Researcher: The surface this nanobody covers is a stretch of strands, flanked by helices and a loop near the C-terminus, on a bacterial GIY-YIG domain-containing protein.

The target sequence is MPPSEHEPGPPRPWFLYVLRCAGGALYTGVSTDVARRYRQHQAGKGARYTRLHPPSAIALVIEYPDRSTALKAEYAFKQLSAAAKRDFLARHGDAAG

The starting nanobody is QVQLQESGGGLVQPGSSLRLSCAASGFSFQFSRMHWVRQAPGKGPEWVSIIRLSDKNKNYATSVKGRFSISRDNPSKTLYLQMNSLRPEDSAVYYCARVRLEFLLGNPDYYSVDYRGQGTQVTVSS

Modelled complex:
């Protein structure tokens, strides 16, 4: 049955995600399926960077309503200094350590 | 469709314990930050607790710290609130809520509730 005409369907969210990688490095990306994307990174199939610096944890996941907004957030996070990223993850991060 | 359904409330005596549950569906529960909030008659909503993506990243309102414990089970998409040493002032309707972090606008400490359940009543009286 089609969904109700006066109720919107579920949002199609995009996620900003940040990985803690080997050597203390961070990898920032966007995806509609963070669990699948993380597995790709763990298997060495995600990106050149994470093949060289394997991920050990998902440090942060933030939901956005669409791809454009998630990409703006990715850009903004990547522009943060290393200290600012560390402080943000300390206040809002999702990984215990 | 996002759905949140609270359960486990009831009428209990002071000093009792209750465990509230919140069944979630229609969204990526494992990647959502969750709140418990409560509302007593004639009062505004009061934040009770937050849990982020894991059981290790949680916090409590001062009025409940040490007595309440928030937890989550991602495989079953269920949020919990264990309430111990209940007091009459804990009487309220308790809601679970999904929250969103507002990073993009340069205000990373801003959380907004975008969905909540219908609530479960907790009444503590002798």
């Amino acid at each position: 049955m089609p969904p109700s005409e006066h109720e919107p369907g579920p949002p199609r969210p995009w996620f900003l995600y940040v990985l803690r990688c080997a050597g203390g490095a961070l990898y920032t990306g966007v995806s509609t399926d963070v669990a699948r994307r993380y597995r790709q990174h763990q298997a060495g199939k995600g990106a050149r960077y994470t093949r060289l610096h394997p991920p050990s944890a998902i440090a942060l996941v933030i939901e956005y309503p669409d791809r454009s907004t998630a990409l703006k957030a990715e850009y903004a996070f990547k522009q943060l200094s290393a200290a600012a990223k560390r402080d943000f993850l300390a206040r809002h991060g999702d990984a215990a350590g | 469709q996002v759905q949140l359904q609270e359960s486990g409330g009831g009428l209990v005596q002071p000093g009792s314990s209750l465990r509230l549950s919140c069944a979630a569906s229609g969204f990526s529960f494992q990647f959502s930050r969750m709140h418990w909030v409560r509302q007593a008659p004639g009062k505004g909503p009061e934040w009770v607790s937050i849990i982020r993506l894991s059981d290790k990243n949680k916090n409590y309102a001062t009025s409940v710290k040490g007595r309440f414990s928030i937890s989550r089970d991602n495989p079953s998409k269920t949020l919990y609130l264990q309430m111990n040493s209940l007091r009459p002032e804990d009487s309220a309707v308790y809601y679970c809520a999904r929250v969103r972090l507002e990073f993009l606008l340069g205000n990373p400490d801003y959380y907004s509730v975008d969905y909540r359940g219908q609530g479960t009543q907790v009444t503590v009286s002798s």

How do they meet?

Modeller: All structures and binding effects here are computed, not measured. Numbering is sequential along each chain, with no antibody scheme. In CDR1, F31 rests on target V34, A35 and V61, while R33 pairs with target D94. In CDR2, R52 hydrogen-bonds to the backbone of target R91 and H92. CDR3 lays L101, F103 and L104 across a largely hydrophobic patch that includes target I62, Y64, F77 and F88.

Researcher: What does mutating the nanobody with F31Y+S32H+N57H+D109H do?

Modeller: Computed binding stays about level, so the starting design is kept. Y31 reaches target F15 and the A35 backbone, H32 bonds to target E63, and H57 trades target G93 for A95. However, H109 gives up target R91 and H92, and the nanobody's R98 loses its salt bridge to target E63. Gains and losses may cancel.

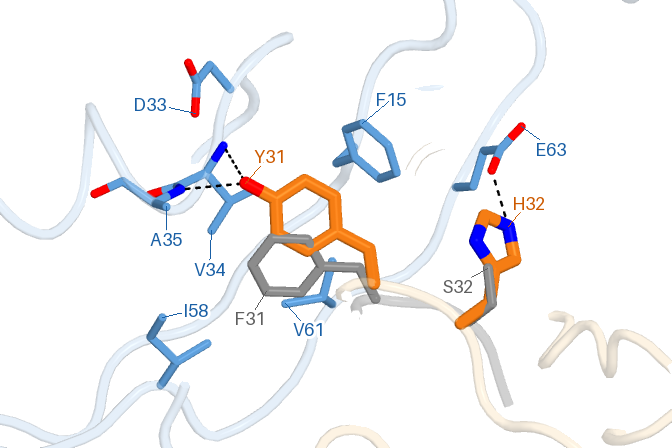
F31Y+S32H is shown with old side chains in gray, new ones in orange and target residues, including F15, A35 and E63, in blue. The close-ups each come from a single predicted structure, whose polar contacts are dashed; only those that persist from model to model count as bonds in the text.

Researcher: And S28K+L101Y+F103R+D109E?

Modeller: This variant is less likely to bind, by the model. It has no reliable placement, so I can only reason from the old contacts. L101 and F103 both lie against target F88, and a charged arginine probably fits poorly in that nonpolar site.

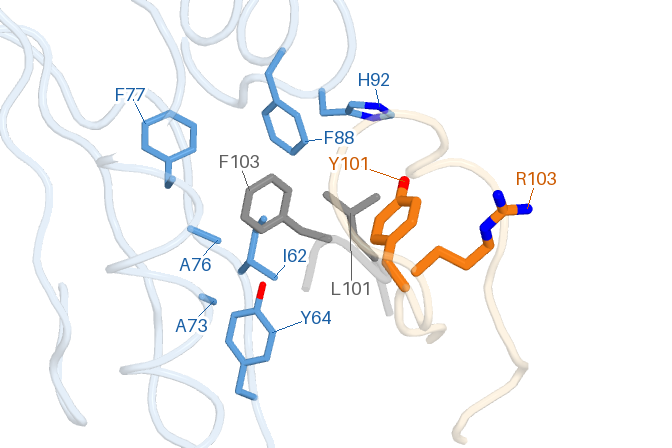
F103R+L101Y is overlaid on the earlier pose, near target I62, F77 and F88.

Researcher: How about F31Y+R33N+P108D+V113I?

Modeller: It comes out behind in the prediction, with its pose uncertain. R33N removes the charge that pairs with target D94, and P108D puts an acid at the edge of target F88 and H92. Neither effect is isolated.

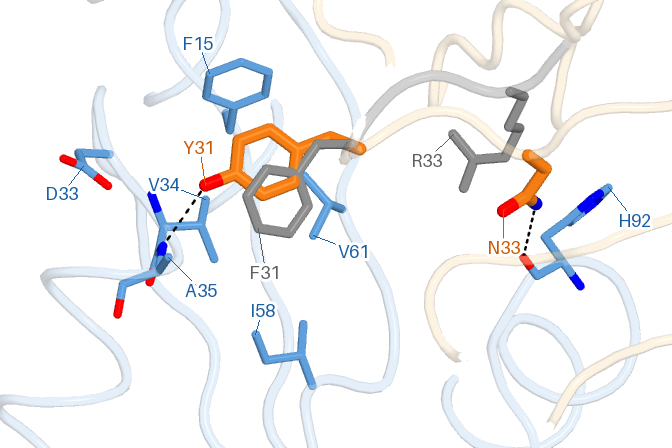
F31Y+R33N appears with target F15, V34, V61 and H92.

Researcher: What happens with F31Y+S32Y?

Modeller: Expected affinity is about unchanged, and neither mutation is kept. Y31 adds contact with target F15 and bonds to the backbone of target V34 and A35, while Y32 bonds to target E63, which serine hardly reaches. Possibly offsetting this, the nanobody's R33, R98 and Y111 lose polar links to target V61, E63 and H92, respectively.

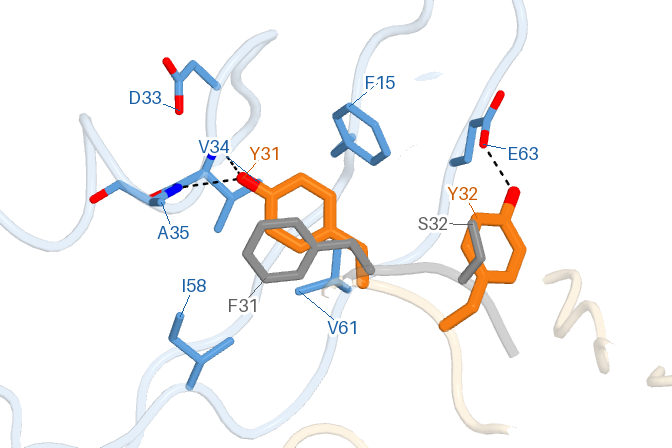
F31Y+S32Y is drawn beside target F15, V34, A35 and E63.

Researcher: What about S28L+F31V+S54L+L104W?

Modeller: That is expected to hurt, and the binding geometry is unclear. Valine may cover target V34 and V61 less well than phenylalanine, and tryptophan may crowd the leucine's place against target Y64, K72 and A73.

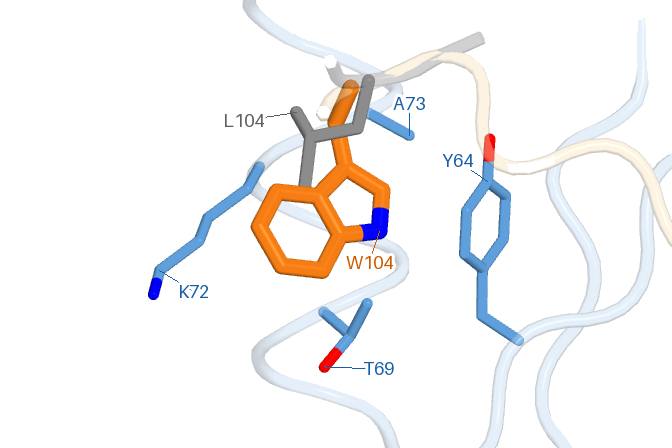
L104W is shown with target Y64, K72 and A73.

Researcher: And F31Y+S32Y+R33N+Y111E?

Modeller: Computed binding goes up, making this the best design so far, and all four mutations carry forward. The new tyrosines again engage target F15, A35 and E63. N33 gives up target V61 and D94 for a bond to the target's H92 backbone, and E111 holds that histidine much as tyrosine does. The nanobody's S54 now bonds to target D94.

Since the tyrosines alone change little, R33N, Y111E or both seem to make the difference. Perhaps the shorter N33 frees target D94 to meet CDR2, but R33N also occurs in a losing variant, so it is no guarantee.

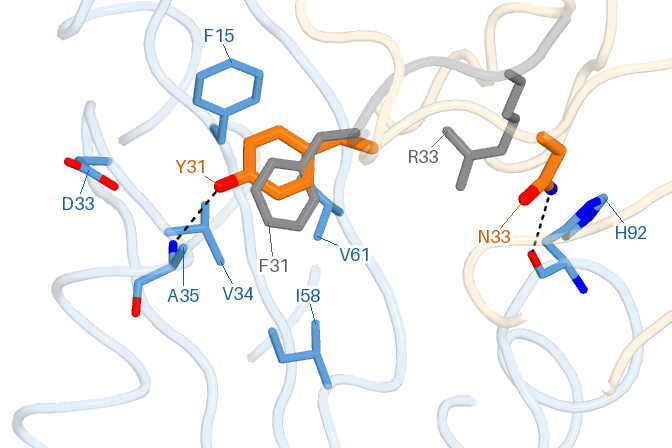
F31Y+R33N is seen among target F15, A35, V61 and H92.

Researcher: From there, what does N33D+R52S do?

Modeller: It is expected to reduce affinity sharply, and no dependable pose emerges. Both original residues bond to the backbone of target H92. Serine probably cannot match arginine's reach, and aspartate has no side-chain donor for a backbone carbonyl.

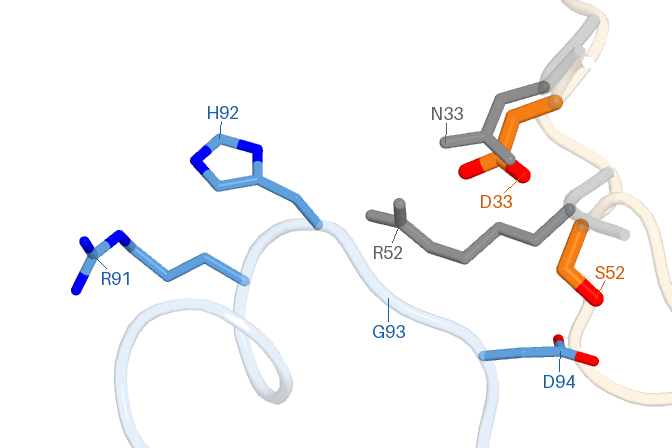
R52S+N33D is superimposed on the earlier pose beside target R91, H92 and D94.

Researcher: How does Y31A+S54K fare?

Modeller: Far behind in the prediction, without a settled placement. Alanine removes the ring covering target F15, V34 and V61. Lysine might seem to suit target D94, but it may be too long to reproduce serine's close hydrogen bonds.

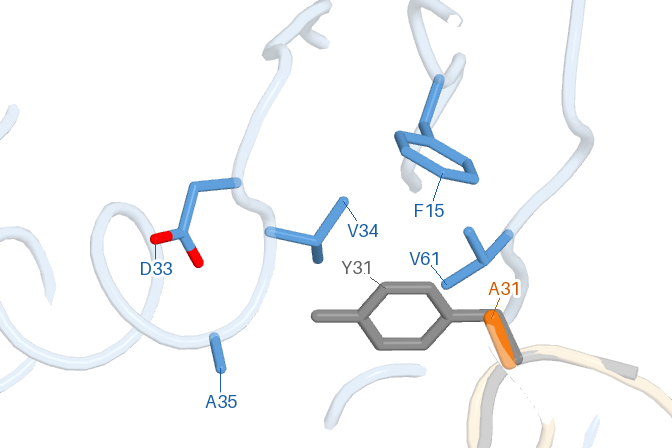
Y31A is laid onto the earlier pose near target F15, V34 and V61.

Researcher: And N57S+L101M?

Modeller: Predicted binding holds steady, so neither is adopted. S57 swaps bonds to target G93 and D94 for one to the target's A95 backbone. M101 keeps target I62 and H92 and also reaches L60 and F88, suggesting that another flexible hydrophobic side chain fits here.

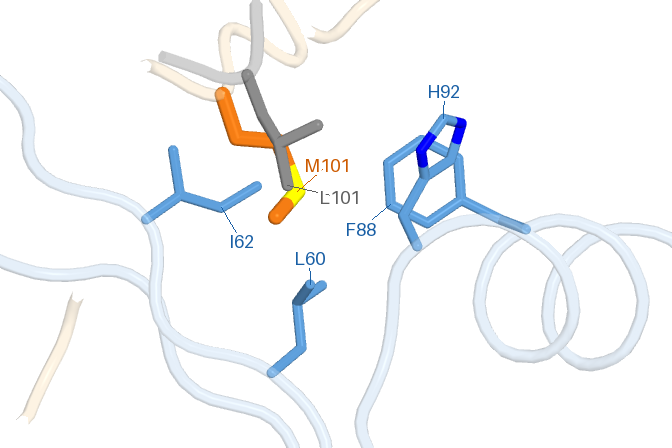
L101M appears among target L60, I62, F88 and H92.

Researcher: What about S54Y+N57H+F103V+L104F?

Modeller: Computed binding goes down. Y54 lies against target I58 instead of bonding to D94, and H57 lets go of the target loop. V103 retains target F88 but loses A76, F77 and L80, probably underfilling the site. F104 adds target A76, which apparently does not compensate.

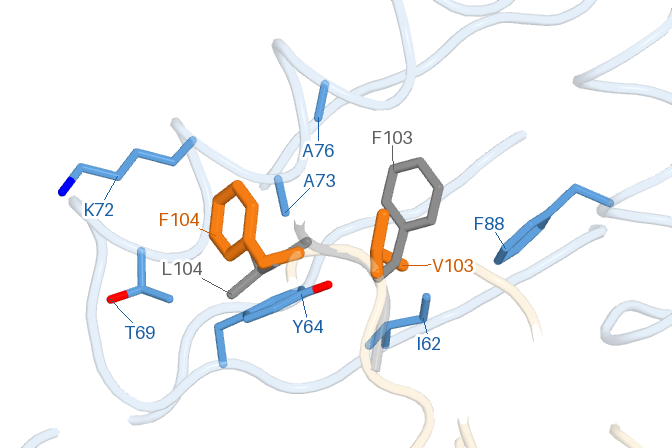
F103V+L104F is drawn with target Y64, K72, A73, A76 and F88.

Researcher: What does Q30V+L53E do?

Modeller: By the model, this variant is much less likely to bind, and its position is unresolved. Q30 has no lasting contact, whereas L53 rests on target L60 and D94. I suspect the glutamate, which would replace a nonpolar contact with a negative charge beside an aspartate.

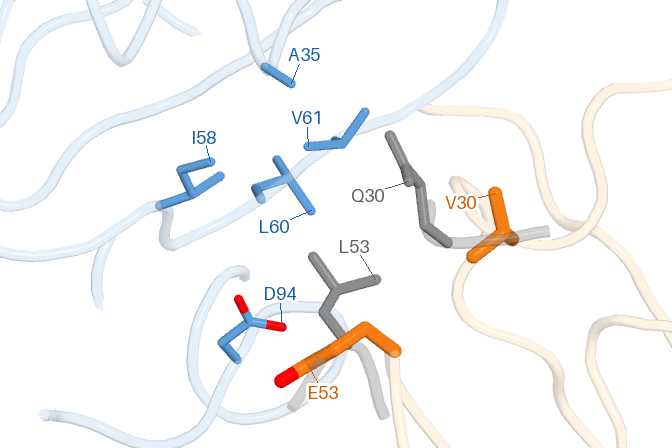
L53E+Q30V is shown near target L60, V61 and D94.

Researcher: And R100N+L101M+D109E+E111N?

Modeller: Expected affinity drops steeply, with no trustworthy pose. L101M is tolerated alongside N57S, so suspicion falls on the others. Lengthening D109 may misalign its salt bridge to target R91, and E111N may weaken the hold on target H92. R100 has no stable contact to lose.

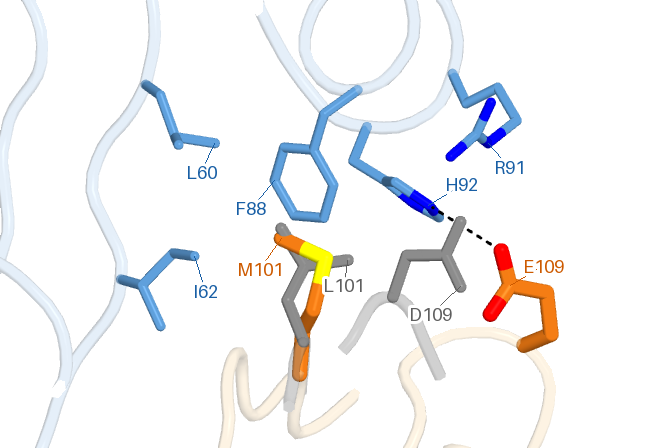
L101M+D109E appears with target I62, F88, R91 and H92.

Researcher: How about L53V+R100G?

Modeller: The pair is expected to hurt badly, and the nanobody cannot be placed with confidence. The old contacts hardly explain so large a loss. Valine may fall short of target L60, while glycine could loosen CDR3 just ahead of its hydrophobic residues.

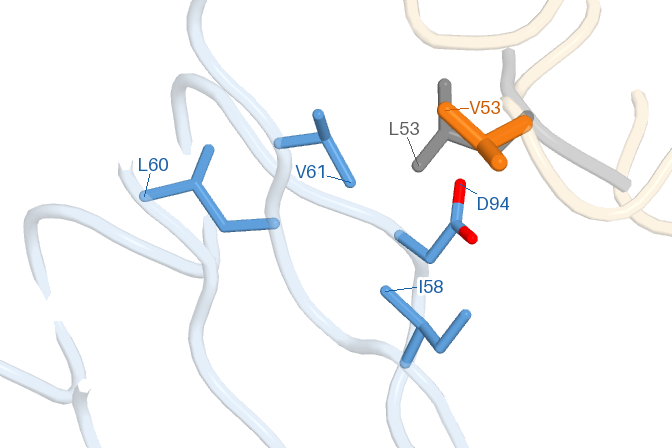
L53V is seen beside target L60, V61 and D94.

Researcher: What happens with S54M+L101D?

Modeller: Computed binding falls a long way, leaving the pose in doubt. Methionine lacks the hydroxyl that bonds to target D94, and aspartate would put a charge against nonpolar target I62. Either could be costly.

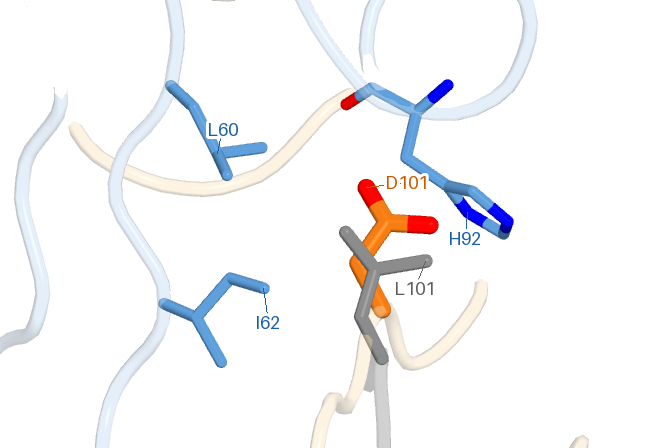
L101D is drawn with target L60, I62 and H92.

Researcher: And S28L+Y32N+L101H+L104Y?

Modeller: It comes out far behind in the prediction, with no clear arrangement. S28 sits against target F15, where leucine may crowd, and N32 may not reach target E63. Replacing both CDR3 leucines with more polar rings could also spoil the fit over target I62 and Y64.

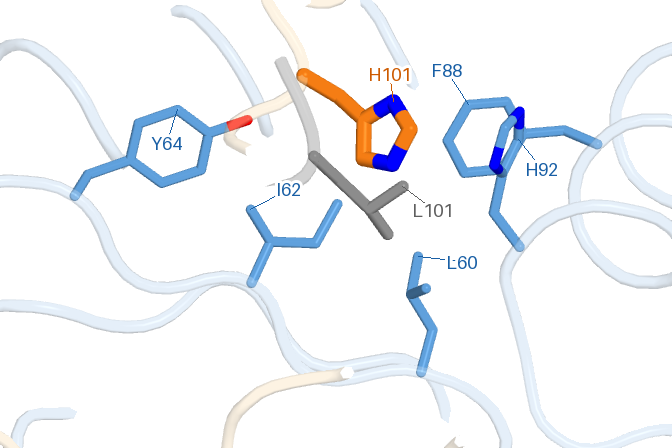
L101H is shown among target I62, Y64, F88 and H92.

Researcher: What about Y31M+R52N+L53V+F103W?

Modeller: A large loss of affinity is expected, and the placement is unreliable. All four positions touch the target, so blame is hard to assign. N52 probably cannot span the gap to the target's R91 and H92 backbone, and tryptophan may be too bulky beside target F77 and F88.

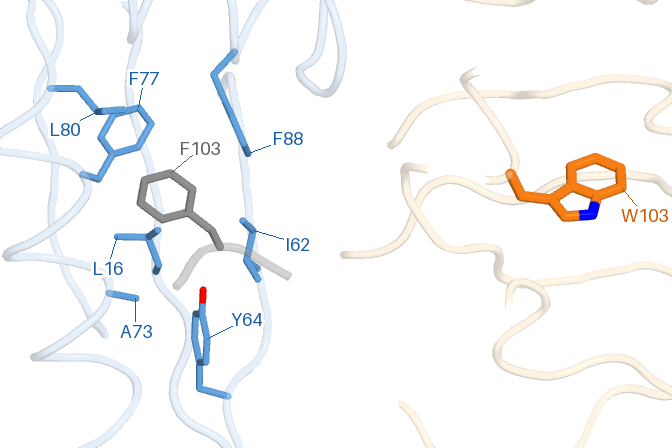
F103W is overlaid on the earlier pose near target F77, L80 and F88.

Researcher: How does R52S+R98Y+F103I+E111S fare?

Modeller: The model finds it far less likely to bind and offers no firm pose. The serines shorten two side chains that hold target H92, and isoleucine may not fill the space phenylalanine occupies against target A76, F77 and F88.

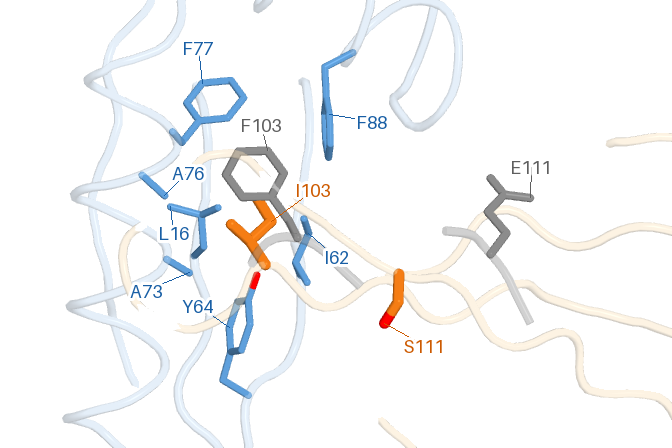
F103I+E111S appears with target Y64, A76, F77 and F88.

Researcher: And D55G+P108K?

Modeller: This is expected to enhance affinity greatly, and both mutations are kept. Neither new residue makes a persistent target contact, so direct contacts do not explain the gain. The nanobody's R52 does add a bond to the target's G93 backbone and contact with D94. Removing D55 might ease repulsion from target D94, or either mutation might let its loop settle differently.

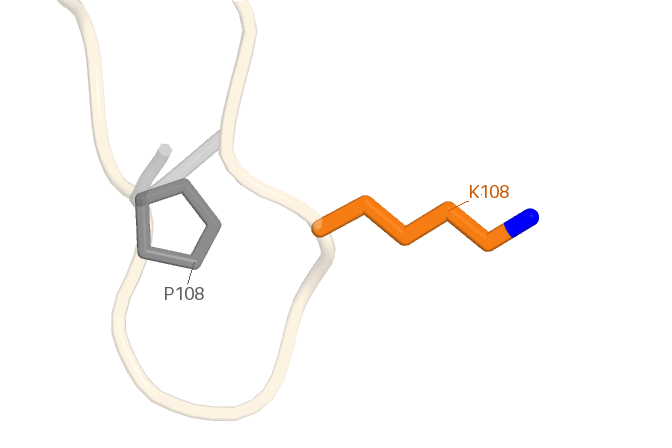
P108K is shown with the old nanobody laid onto the new pose and no target residue near enough to draw.

Researcher: Which design is best overall?

Modeller: The one carrying F31Y+S32Y+R33N+D55G+P108K+Y111E, which comes out far ahead of the start in the prediction, with moderate confidence in its interface.

Its sequence is QVQLQESGGGLVQPGSSLRLSCAASGFSFQYYNMHWVRQAPGKGPEWVSIIRLSGKNKNYATSVKGRFSISRDNPSKTLYLQMNSLRPEDSAVYYCARVRLEFLLGNKDYESVDYRGQGTQVTVSS

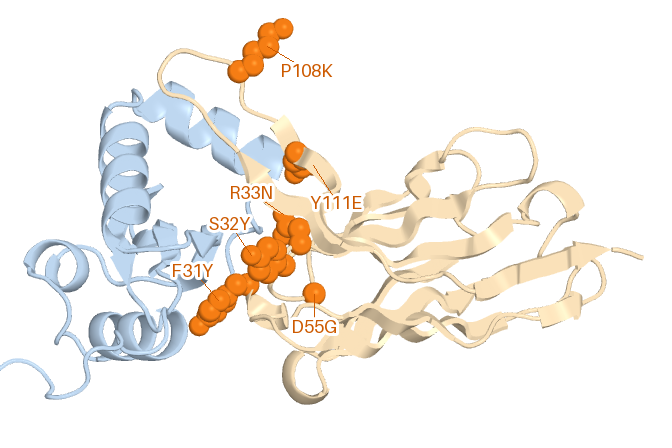
The whole final complex has the target in pale blue and the nanobody in pale orange, with side chains that differ from the start as orange spheres.

Researcher: What does this target want from a binder?

Modeller: The predictions favor hydrophobic cover in two places: an aromatic ring at nanobody position 31 over target F15, V34 and V61, and leucine or methionine at 101 with phenylalanine at 103 over target I62, F77 and F88. The nanobody's L53 adds nonpolar contact with target L60.

They also favor a polar grip on target residues 91 to 94, from the nanobody's long R52, short N33 and S54, and acidic D109 and E111. Its Y32 bonds to target E63, and G55 with K108 appears to help indirectly.

They disfavor variants that put charge at nanobody positions 53, 101 or 103, shorten R52, enlarge S54 or replace F103. Those mutations all come in combinations, so each individual warning is an inference.